# Fitting a minibinder to a DinB superfamily protein

An arginine stands out at this site on a DinB superfamily protein from Bacteroidota. In the starting complex with a 75-residue minibinder, it formed salt bridges with acidic side chains on a binder helix and hydrogen bonds with the backbone of the adjoining loop. Histidines and aromatic rings made up much of the surrounding surface. Every structure and binding outcome described here was predicted by computer, not measured.

Target sequence: MHGQEFNKLFQRDLDKLMTEMESYPNYESLWVKVEGINNSAGNLIMHLCGNLQHFIGAQMAKSGYVRERDFEFAGKLSFDELKNEINTTKKVLDGYFTQMNSSSLDDKFPIDHFGHPVTNRFFLMHLQGHLNYHLGQINYHRRILS

Starting binder: SRLADIARRLQPVAKRLAKQILERGEGDPEAQRLLREFEAIKREAGPNANAVQAQMDDSEFTDSEESLVFILMNQ

Modelled complex:
């Protein structure tokens, strides 16, 4: 898989994240915790954006992004702020994949995040899976509240 | 509920396992013991492992712990 293909999939799935958020009954329902799903959709959106901006933006693209993980799970953003977070995340990822050399996919990821070396390609596949996992949680959270 | 009970029991084992892997490596004897305990509890969920995973509190993990637990839950 090349950088252009990764970008296509990430952009597709971040667009799905926006659509899911916009499909909630109202702003307040984004922040409800339901039985069987331990996180609200609002916090999962913040988490996904922080996760991608940190690992792709800060670690791979050297963007200078400083992650506040505790705020992702404990904080709250307005609807417009959430939209801006998703759009900023899309821009950061598009910028990285547009500029990167696909041969760098076989290079070592900058930190031993898993306790051992992995390639950038492996890490990007992990991040794609992580995004889709939480998209699934958000979809079911929305359906329970709808 | 049964799935909530499984998740409650799995959460601390998953955290200890992830931390041990990060500090000592996957081949570490204690990491391997914790892996066997993790797998035994996960097997209680049967086809419902994804539902158990959804009930775990991701805020209790560091980034690296969360990522390892995500992989371990999906193996």
């Amino acid at each position: 898989m090349h950088g252009q293909e990764f970008n296509k999939l990430f952009q597709r799935d971040l667009d799905k994240l926006m659509t899911e958020m916009e499909s909630y009954p109202n702003y307040e329902s984004l922040w409800v915790k339901v039985e069987g799903i331990n996180n609200s959709a609002g916090n999962l959106i913040m988490h996904l954006c922080g996760n991608l901006q940190h690992f792709i933006g800060a670690q791979m693209a050297k963007s200078g992004y400083v992650r506040e993980r505790d705020f992702e799970f404990a904080g709250k953003l307005s609807f417009d702020e959430l939209k801006n977070e998703i759009n900023t995340t899309k821009k950061v990822l598009d910028g990285y994949f547009t500029q990167m050399n696909s041969s760098s996919l076989d290079d070592k990821f900058p930190i031993d995040h898993f306790g051992h070396p992995v390639t950038n390609r492996f890490f990007l596949m992990h991040l794609q899976g992580h995004l889709n996992y939480h998209l699934g949680q958000i979809n079911y959270h929305r359906r329970i509240l709808s | 509920s049964r799935l909530a009970d499984i998740a409650r029991r799995l959460q601390p084992v998953a955290k200890r396992l992830a931390k041990q892997i990060l500090e000592r490596g996957e081949g570490d004897p204690e990491a391997q013991r914790l892996l066997r305990e993790f797998e035994a509890i996960k097997r209680e969920a049967g086809p419902n492992a994804n539902a158990v995973q959804a009930q775990m509190d991701d805020s209790e993990f560091t980034d690296s712990e969360e990522s390892l637990v995500f992989i371990l839950m999906n193996q």

That arginine was the target's Arg69. The binder met the site mainly through helix 3, helix 4 and the loop between them. A script chose the mutations, and each variant was built on and compared with the best design so far, the current lead.

## Helix 3 and the adjoining loop

A54W replaced a helix 3 alanine whose backbone hydrogen-bonded to that of target Asn38. Predicted binding was stronger, and the variant became the current lead. The tryptophan kept that bond and settled against target Ile37, Tyr133, Gly136, Gln137 and Tyr140. Its broad ring probably covered surface that a methyl group could not reach.

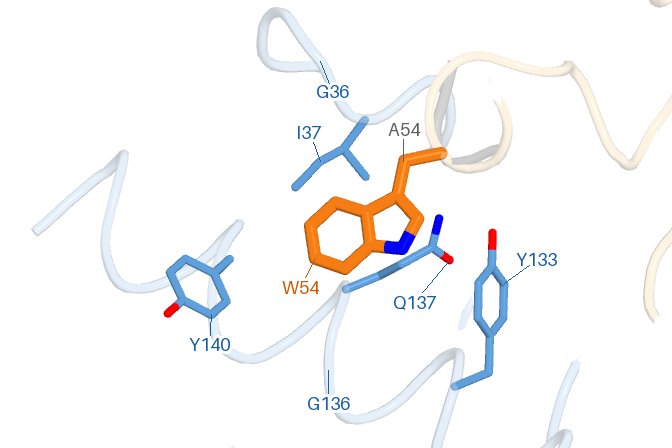
A54W beside target Ile37, Tyr133, Gln137 and Tyr140, with the old side chain in gray, the new one in orange and target residues in blue. Here and below, any dashes link polar atoms that lie close in one sampled model; some don't hold up in repeat predictions, and the text doesn't count them.

D58W+T62Y changed the binder loop, where Asp58 lay against target Phe73 and bonded to Arg69 through its backbone, while Thr62 only grazed that arginine. Predicted binding was far weaker. The binder could not be placed reliably, perhaps because the loop had no room for both large rings.

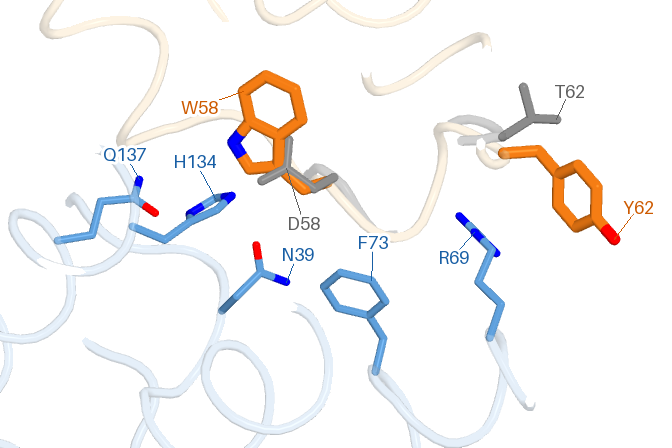
D58W+T62Y with target Asn39, Arg69 and Phe73.

## Around the target's arginines and histidines

In helix 4, Asp63 formed salt bridges with target Arg67 and Arg69 and touched Phe55. Binder Ser67 hydrogen-bonded to target His113 and His126 and touched Phe114. Replacing both, in D63H+S67H, made predicted binding much weaker and left no dependable complex. Histidine is mostly neutral, so losing the charge opposite the arginines was a plausible cause.

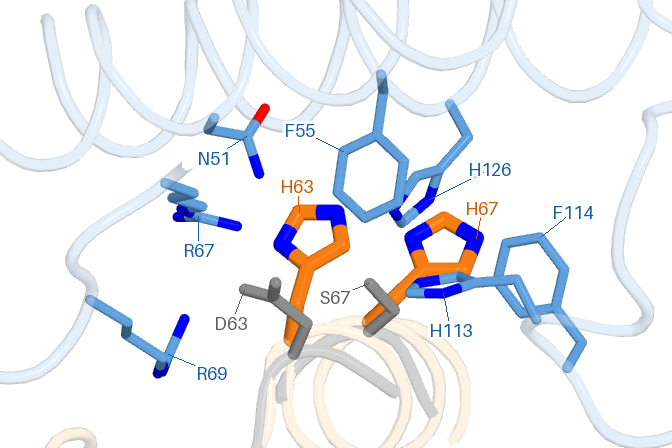
D63H+S67H laid onto the earlier design's pose, near target Arg67, Arg69, His113 and His126.

Q53F+D63W changed the same aspartate along with Gln53, which rested on target Tyr133. The result was far weaker predicted binding, with the binder's position uncertain. Tryptophan cannot form salt bridges, though either mutation could have done the damage.

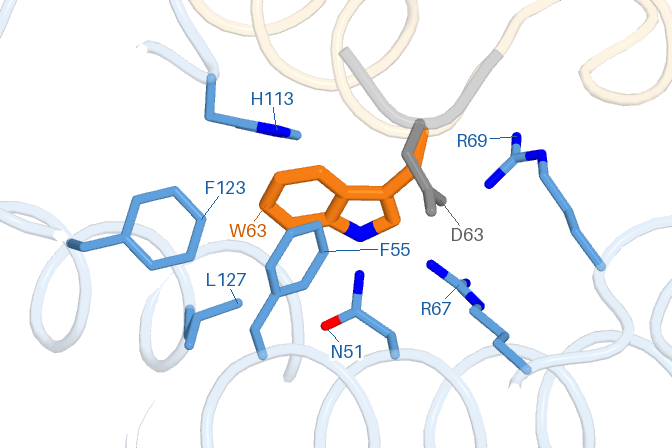
D63W overlaid on the earlier design's pose, with target Phe55, Arg67 and Arg69.

L22Q+F61D altered a helix 1 leucine touching target Phe114 and a loop phenylalanine whose backbone bonded to target Arg69. Predicted binding weakened sharply, and no trustworthy arrangement emerged. Making both side chains polar may have removed packing that supported the interface or the binder's own fold.

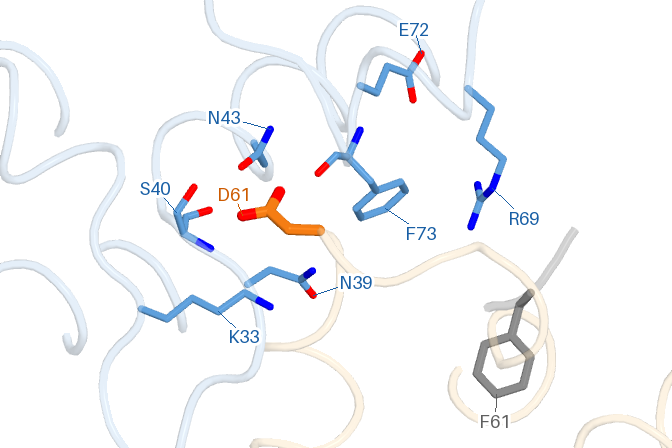
F61D laid onto the earlier design's pose, near target Asn39, Arg69 and Phe73.

## Helix 3 between the target's Gly36 and Tyr133

Q53Y+Q55M replaced the glutamines lying against target Tyr133 and Gly36, respectively. This variant had weaker predicted binding. Both new side chains kept those partners, and Met55 added a backbone bond to target Asn38. However, binder Trp54 lost its own bond to Asn38 and its packing with target Tyr133 and Gly136, suggesting that its neighbours had unsettled it.

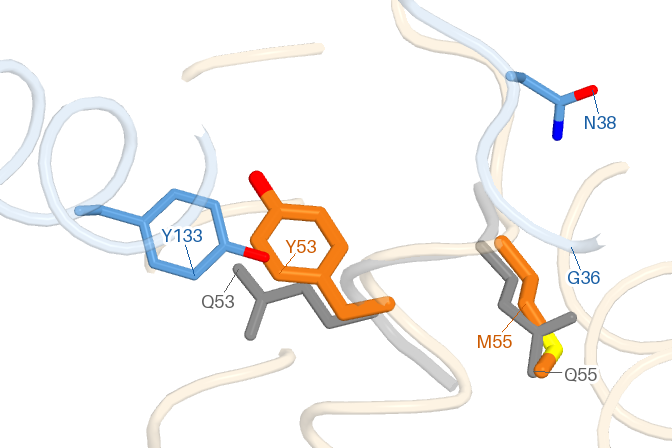
Q53Y+Q55M with target Gly36, Asn38 and Tyr133.

W54A+Q55N removed the ring that reached from target Ile37 to Tyr140 and shortened the glutamine beside target Gly36. Predicted binding was weaker, with no reliable placement. That fitted the earlier gain from tryptophan, although Q55N may also have contributed.

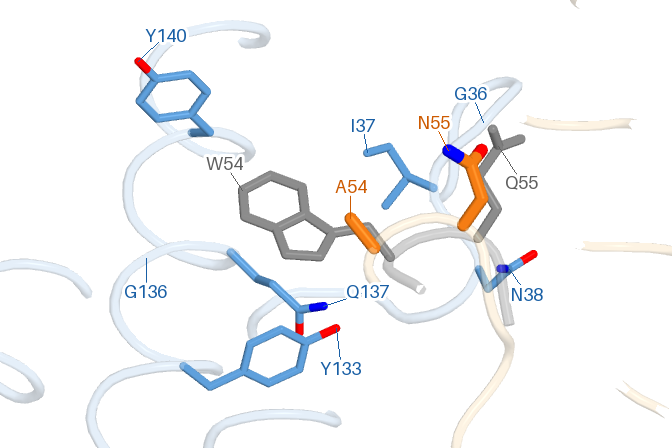
W54A+Q55N beside target Gly36, Ile37, Tyr133 and Tyr140.

## Polar contacts along helix 4 and the loop

S64Y+S67H exchanged two serines that both hydrogen-bonded to target His113. Much weaker predicted binding followed, and the complex was too uncertain to interpret. Rings may have been too bulky for such a close approach.

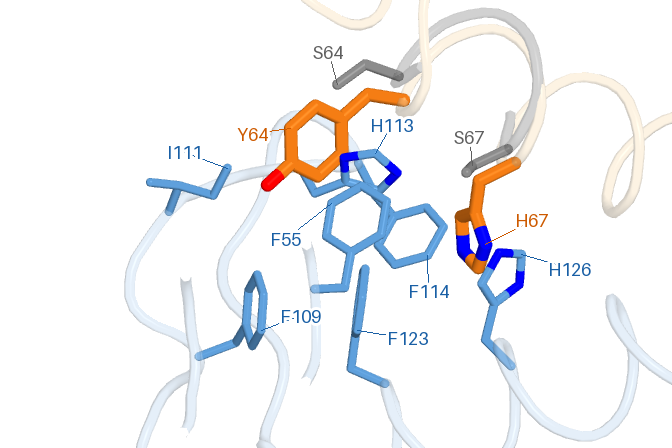
S64Y+S67H overlaid on the earlier design's pose, with target His113, Phe114 and His126.

D57T changed a loop aspartate that only brushed target Asn38 and Asn39. Predicted binding was essentially unchanged, so the mutation was not kept. Binder Thr57 gained a hydrogen bond to Asn38, and binder Asp58 gained one to Asn39. Such bonds may bring little when they merely replace bonds to water.

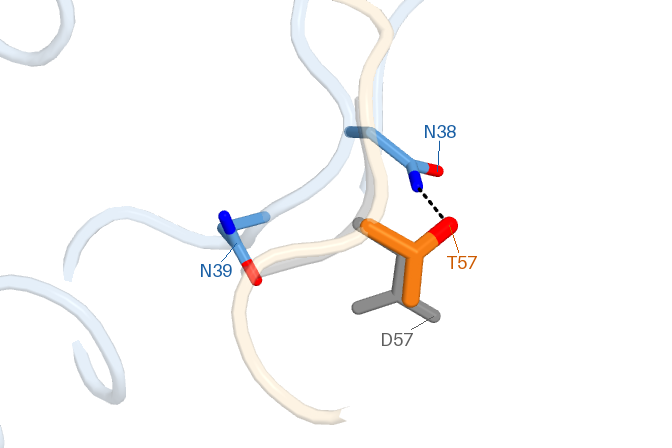
D57T next to target Asn38 and Asn39.

S67D+F70Y replaced the serine bonded to target His113 and His126, and a phenylalanine lying against target His126, His130 and Tyr133. Predicted binding became far stronger, and both mutations joined A54W in the current lead. Asp67 bonded to the same histidines as the serine, while Tyr70 kept only the Tyr133 packing. Elsewhere, binder Gln53 gained a hydrogen bond to target Tyr133, and binder Glu66 gained one to target His134. A compact carboxylate may suit these histidines better than a hydroxyl or another histidine, but neither mutation was tested alone.

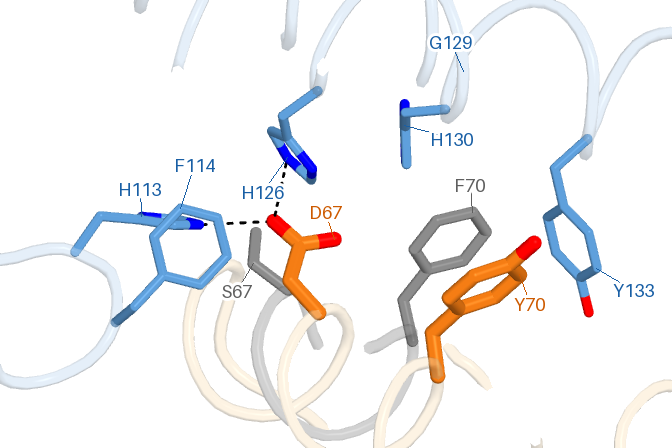
S67D+F70Y among target His113, His126, His130 and Tyr133.

## The loop and its flanking contacts

L22Y+D57P changed the leucine on target Phe114 and the aspartate at the fringe of target Asn38 and Asn39. The pair made predicted binding far weaker. Binder Tyr22 met target Gly115 instead, and Pro57 hardly reached Asn38. Helix 3 gained hydrogen bonds, but its Trp54 lost packing with target Tyr133, Gly136 and Tyr140. Proline's restricted backbone may have shifted that ring.

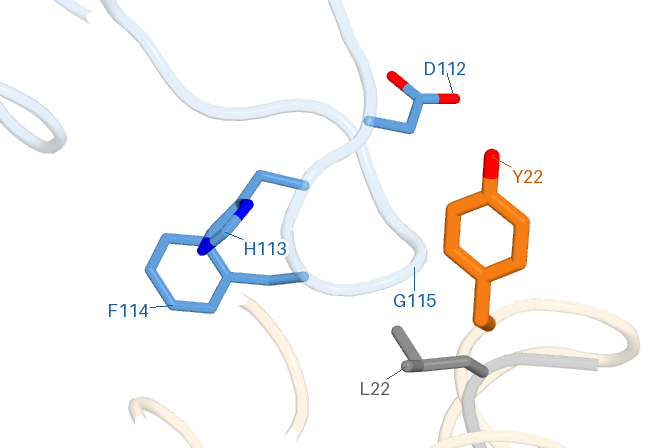
L22Y near target His113, Phe114 and Gly115.

Q53F+F61E replaced the glutamine now bonded to target Tyr133 and the phenylalanine whose backbone held target Arg69. Predicted binding was much weaker, and the docking was uncertain. Phenylalanine could not supply the glutamine's hydrogen bond, and an acid at position 61 may have disturbed the loop.

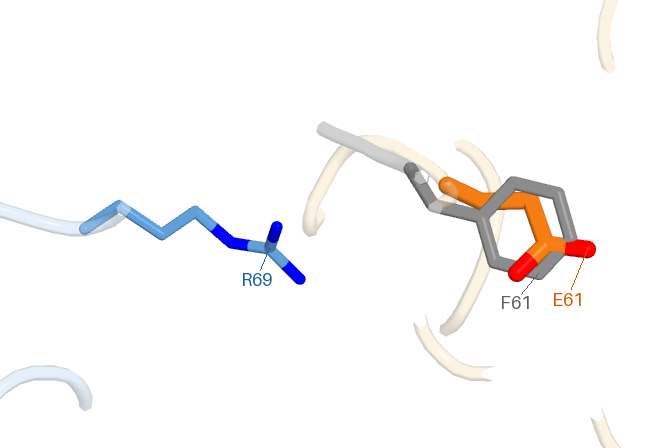
F61E beside target Arg69.

D58M+D63Y swapped the aspartate against target Phe73 and the one paired with the target's arginines. This gave far weaker predicted binding without a credible complex. Lost salt bridges were again a likely factor, though the methionine's effect could not be separated.

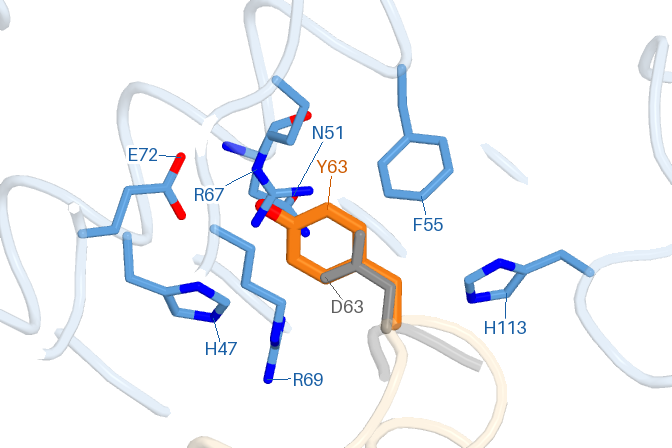
D63Y laid onto the earlier design's pose, with target Phe55, Arg67 and Arg69.

M56F+D58L changed a methionine that skimmed target Asn38 and Asn39, together with the aspartate on target Phe73. Predicted binding was stronger, and both mutations entered the current lead. The backbones of both new residues bonded to target Asn39. Leu58 also kept the backbone bond to target Arg69 and nestled against Asn39 and Phe73.

In binder helix 3, Trp54 gained a hydrogen bond to target Tyr133 and Gln55 gained one to target Asn38, while Gln53 lost its packing with Tyr133 but stayed bonded to it. Leucine plausibly suited an aromatic neighbour better than aspartate did, although the gain belonged to the pair.

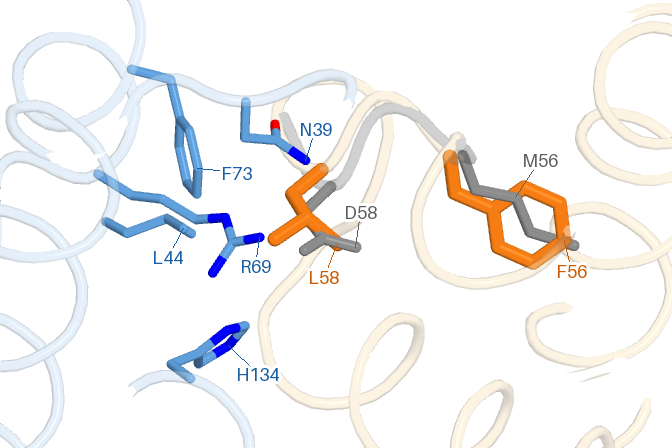
M56F+D58L with target Asn39, Arg69 and Phe73.

## Around the target's Tyr133 and Arg69

Q53V changed only the glutamine hydrogen-bonded to target Tyr133. Predicted binding turned far weaker. Valine scarcely reached the tyrosine, binder Trp54 lost its bond to it too, and binder Asp67 lost packing with target His113. The glutamine may have helped organize this region, and valine's branched shape also tends to suit helices poorly.

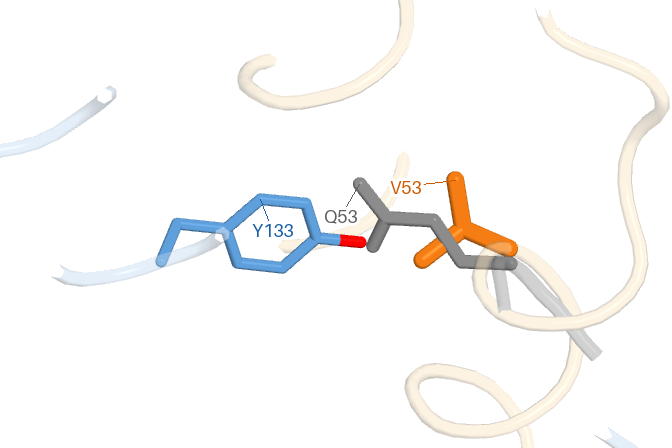
Q53V beside target Tyr133.

L22R+Y70E put charges where leucine had touched target Phe114 and tyrosine had touched target Tyr133. The variant showed much weaker predicted binding. Both new residues made only glancing contact. Binder Leu68 picked up Phe114, but Trp54 lost its packing with target Ile37 and its bonds to Asn38 and Tyr133. These aromatic patches probably preferred less polar partners.

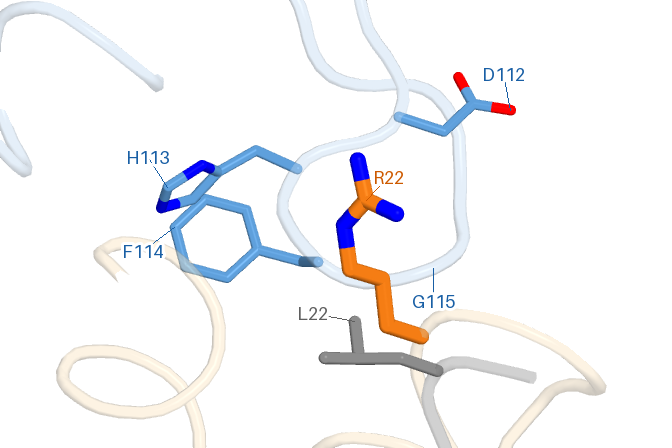
L22R near target Asp112, His113, Phe114 and Gly115.

Q53S+E66K shortened the glutamine bonded to target Tyr133 and reversed the charge of a glutamate that engaged target His47, His130, His134 and Arg69. Predicted binding came out weaker. Ser53 barely reached the tyrosine. Lys66 kept the histidine bonds but lacked the salt bridge, and binder Leu58 lost its backbone bond to Arg69, possibly because lysine repelled the arginine. The contacts did not explain why this pair cost less than Q53V alone.

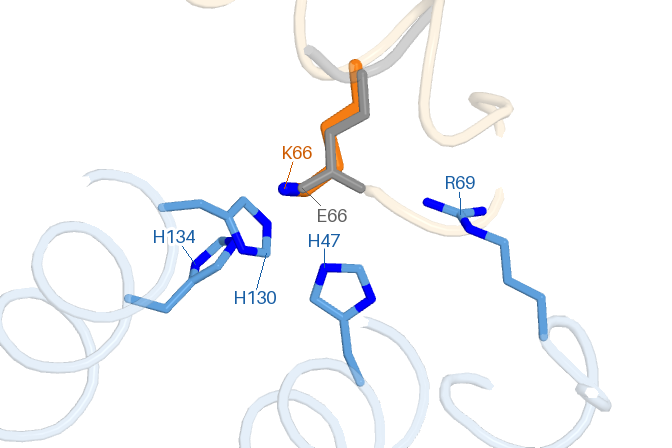
E66K among target His47, Arg69, His130 and His134.

W54Y+D63N made two conservative swaps, at the tryptophan spanning target Ile37 to Tyr140 and the aspartate facing the target's arginines. Predicted binding was far weaker. Tyr54 retained only packing with target Tyr133 and Gln137, and Asn63 made hydrogen bonds in place of salt bridges. Ring size and negative charge may both have mattered.

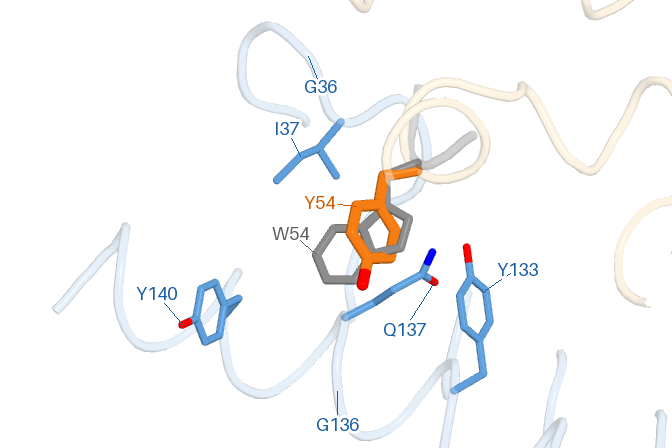
W54Y with target Ile37, Tyr133, Gln137 and Tyr140.

L58Y+T62E replaced the leucine against target Asn39 and Phe73 and the threonine lightly touching target Arg69. Predicted binding weakened greatly, leaving the binder's placement unresolved. As with tryptophan earlier, a ring at position 58 may have been too large, but both variants also changed Thr62.

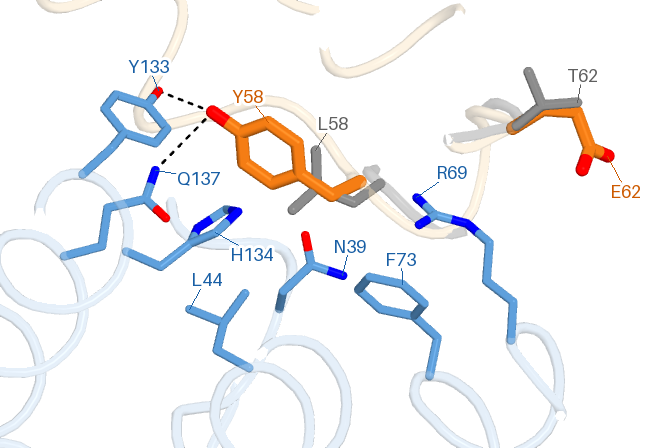
L58Y+T62E near target Asn39, Arg69 and Phe73.

## The whole interface

The best design carried A54W+M56F+D58L+S67D+F70Y. Its predicted binding was far stronger than that of the starting binder, and its interface was modelled with confidence.

Final binder: SRLADIARRLQPVAKRLAKQILERGEGDPEAQRLLREFEAIKREAGPNANAVQWQFDLSEFTDSEEDLVYILMNQ

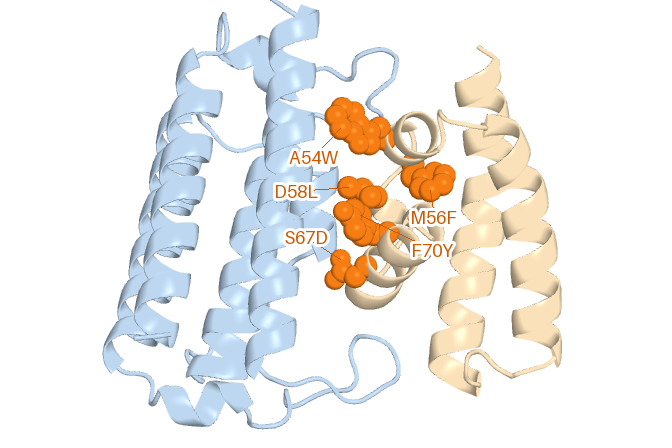
The final complex, with the target in pale blue, the binder in pale orange and side chains that differ from the start as orange spheres.

In binder helix 3, the predictions favored tryptophan at 54, covering target Ile37, Tyr133, Gln137 and Tyr140, and glutamine at 53, bonded to Tyr133. Single mutations supported both choices.

The other preferences came from paired mutations and were less certain. Helix 4 did best with acids at 63 and 66 facing the target's arginines, serine at 64 and aspartate at 67 by target His113, and tyrosine at 70 against target Tyr133. The favored loop carried Phe56 and Leu58 and offered its backbone to target Asn39 and Arg69, while leucine at binder position 22 covered target Phe114.

The predictions argued against removing the negative charge at binder positions 63 or 66, putting rings at 58, 64 or 67, placing acids at 61 or 70, or making 22 more polar. Above all, they favored designs that kept the binder's tryptophan seated and the target's arginines paired with acids.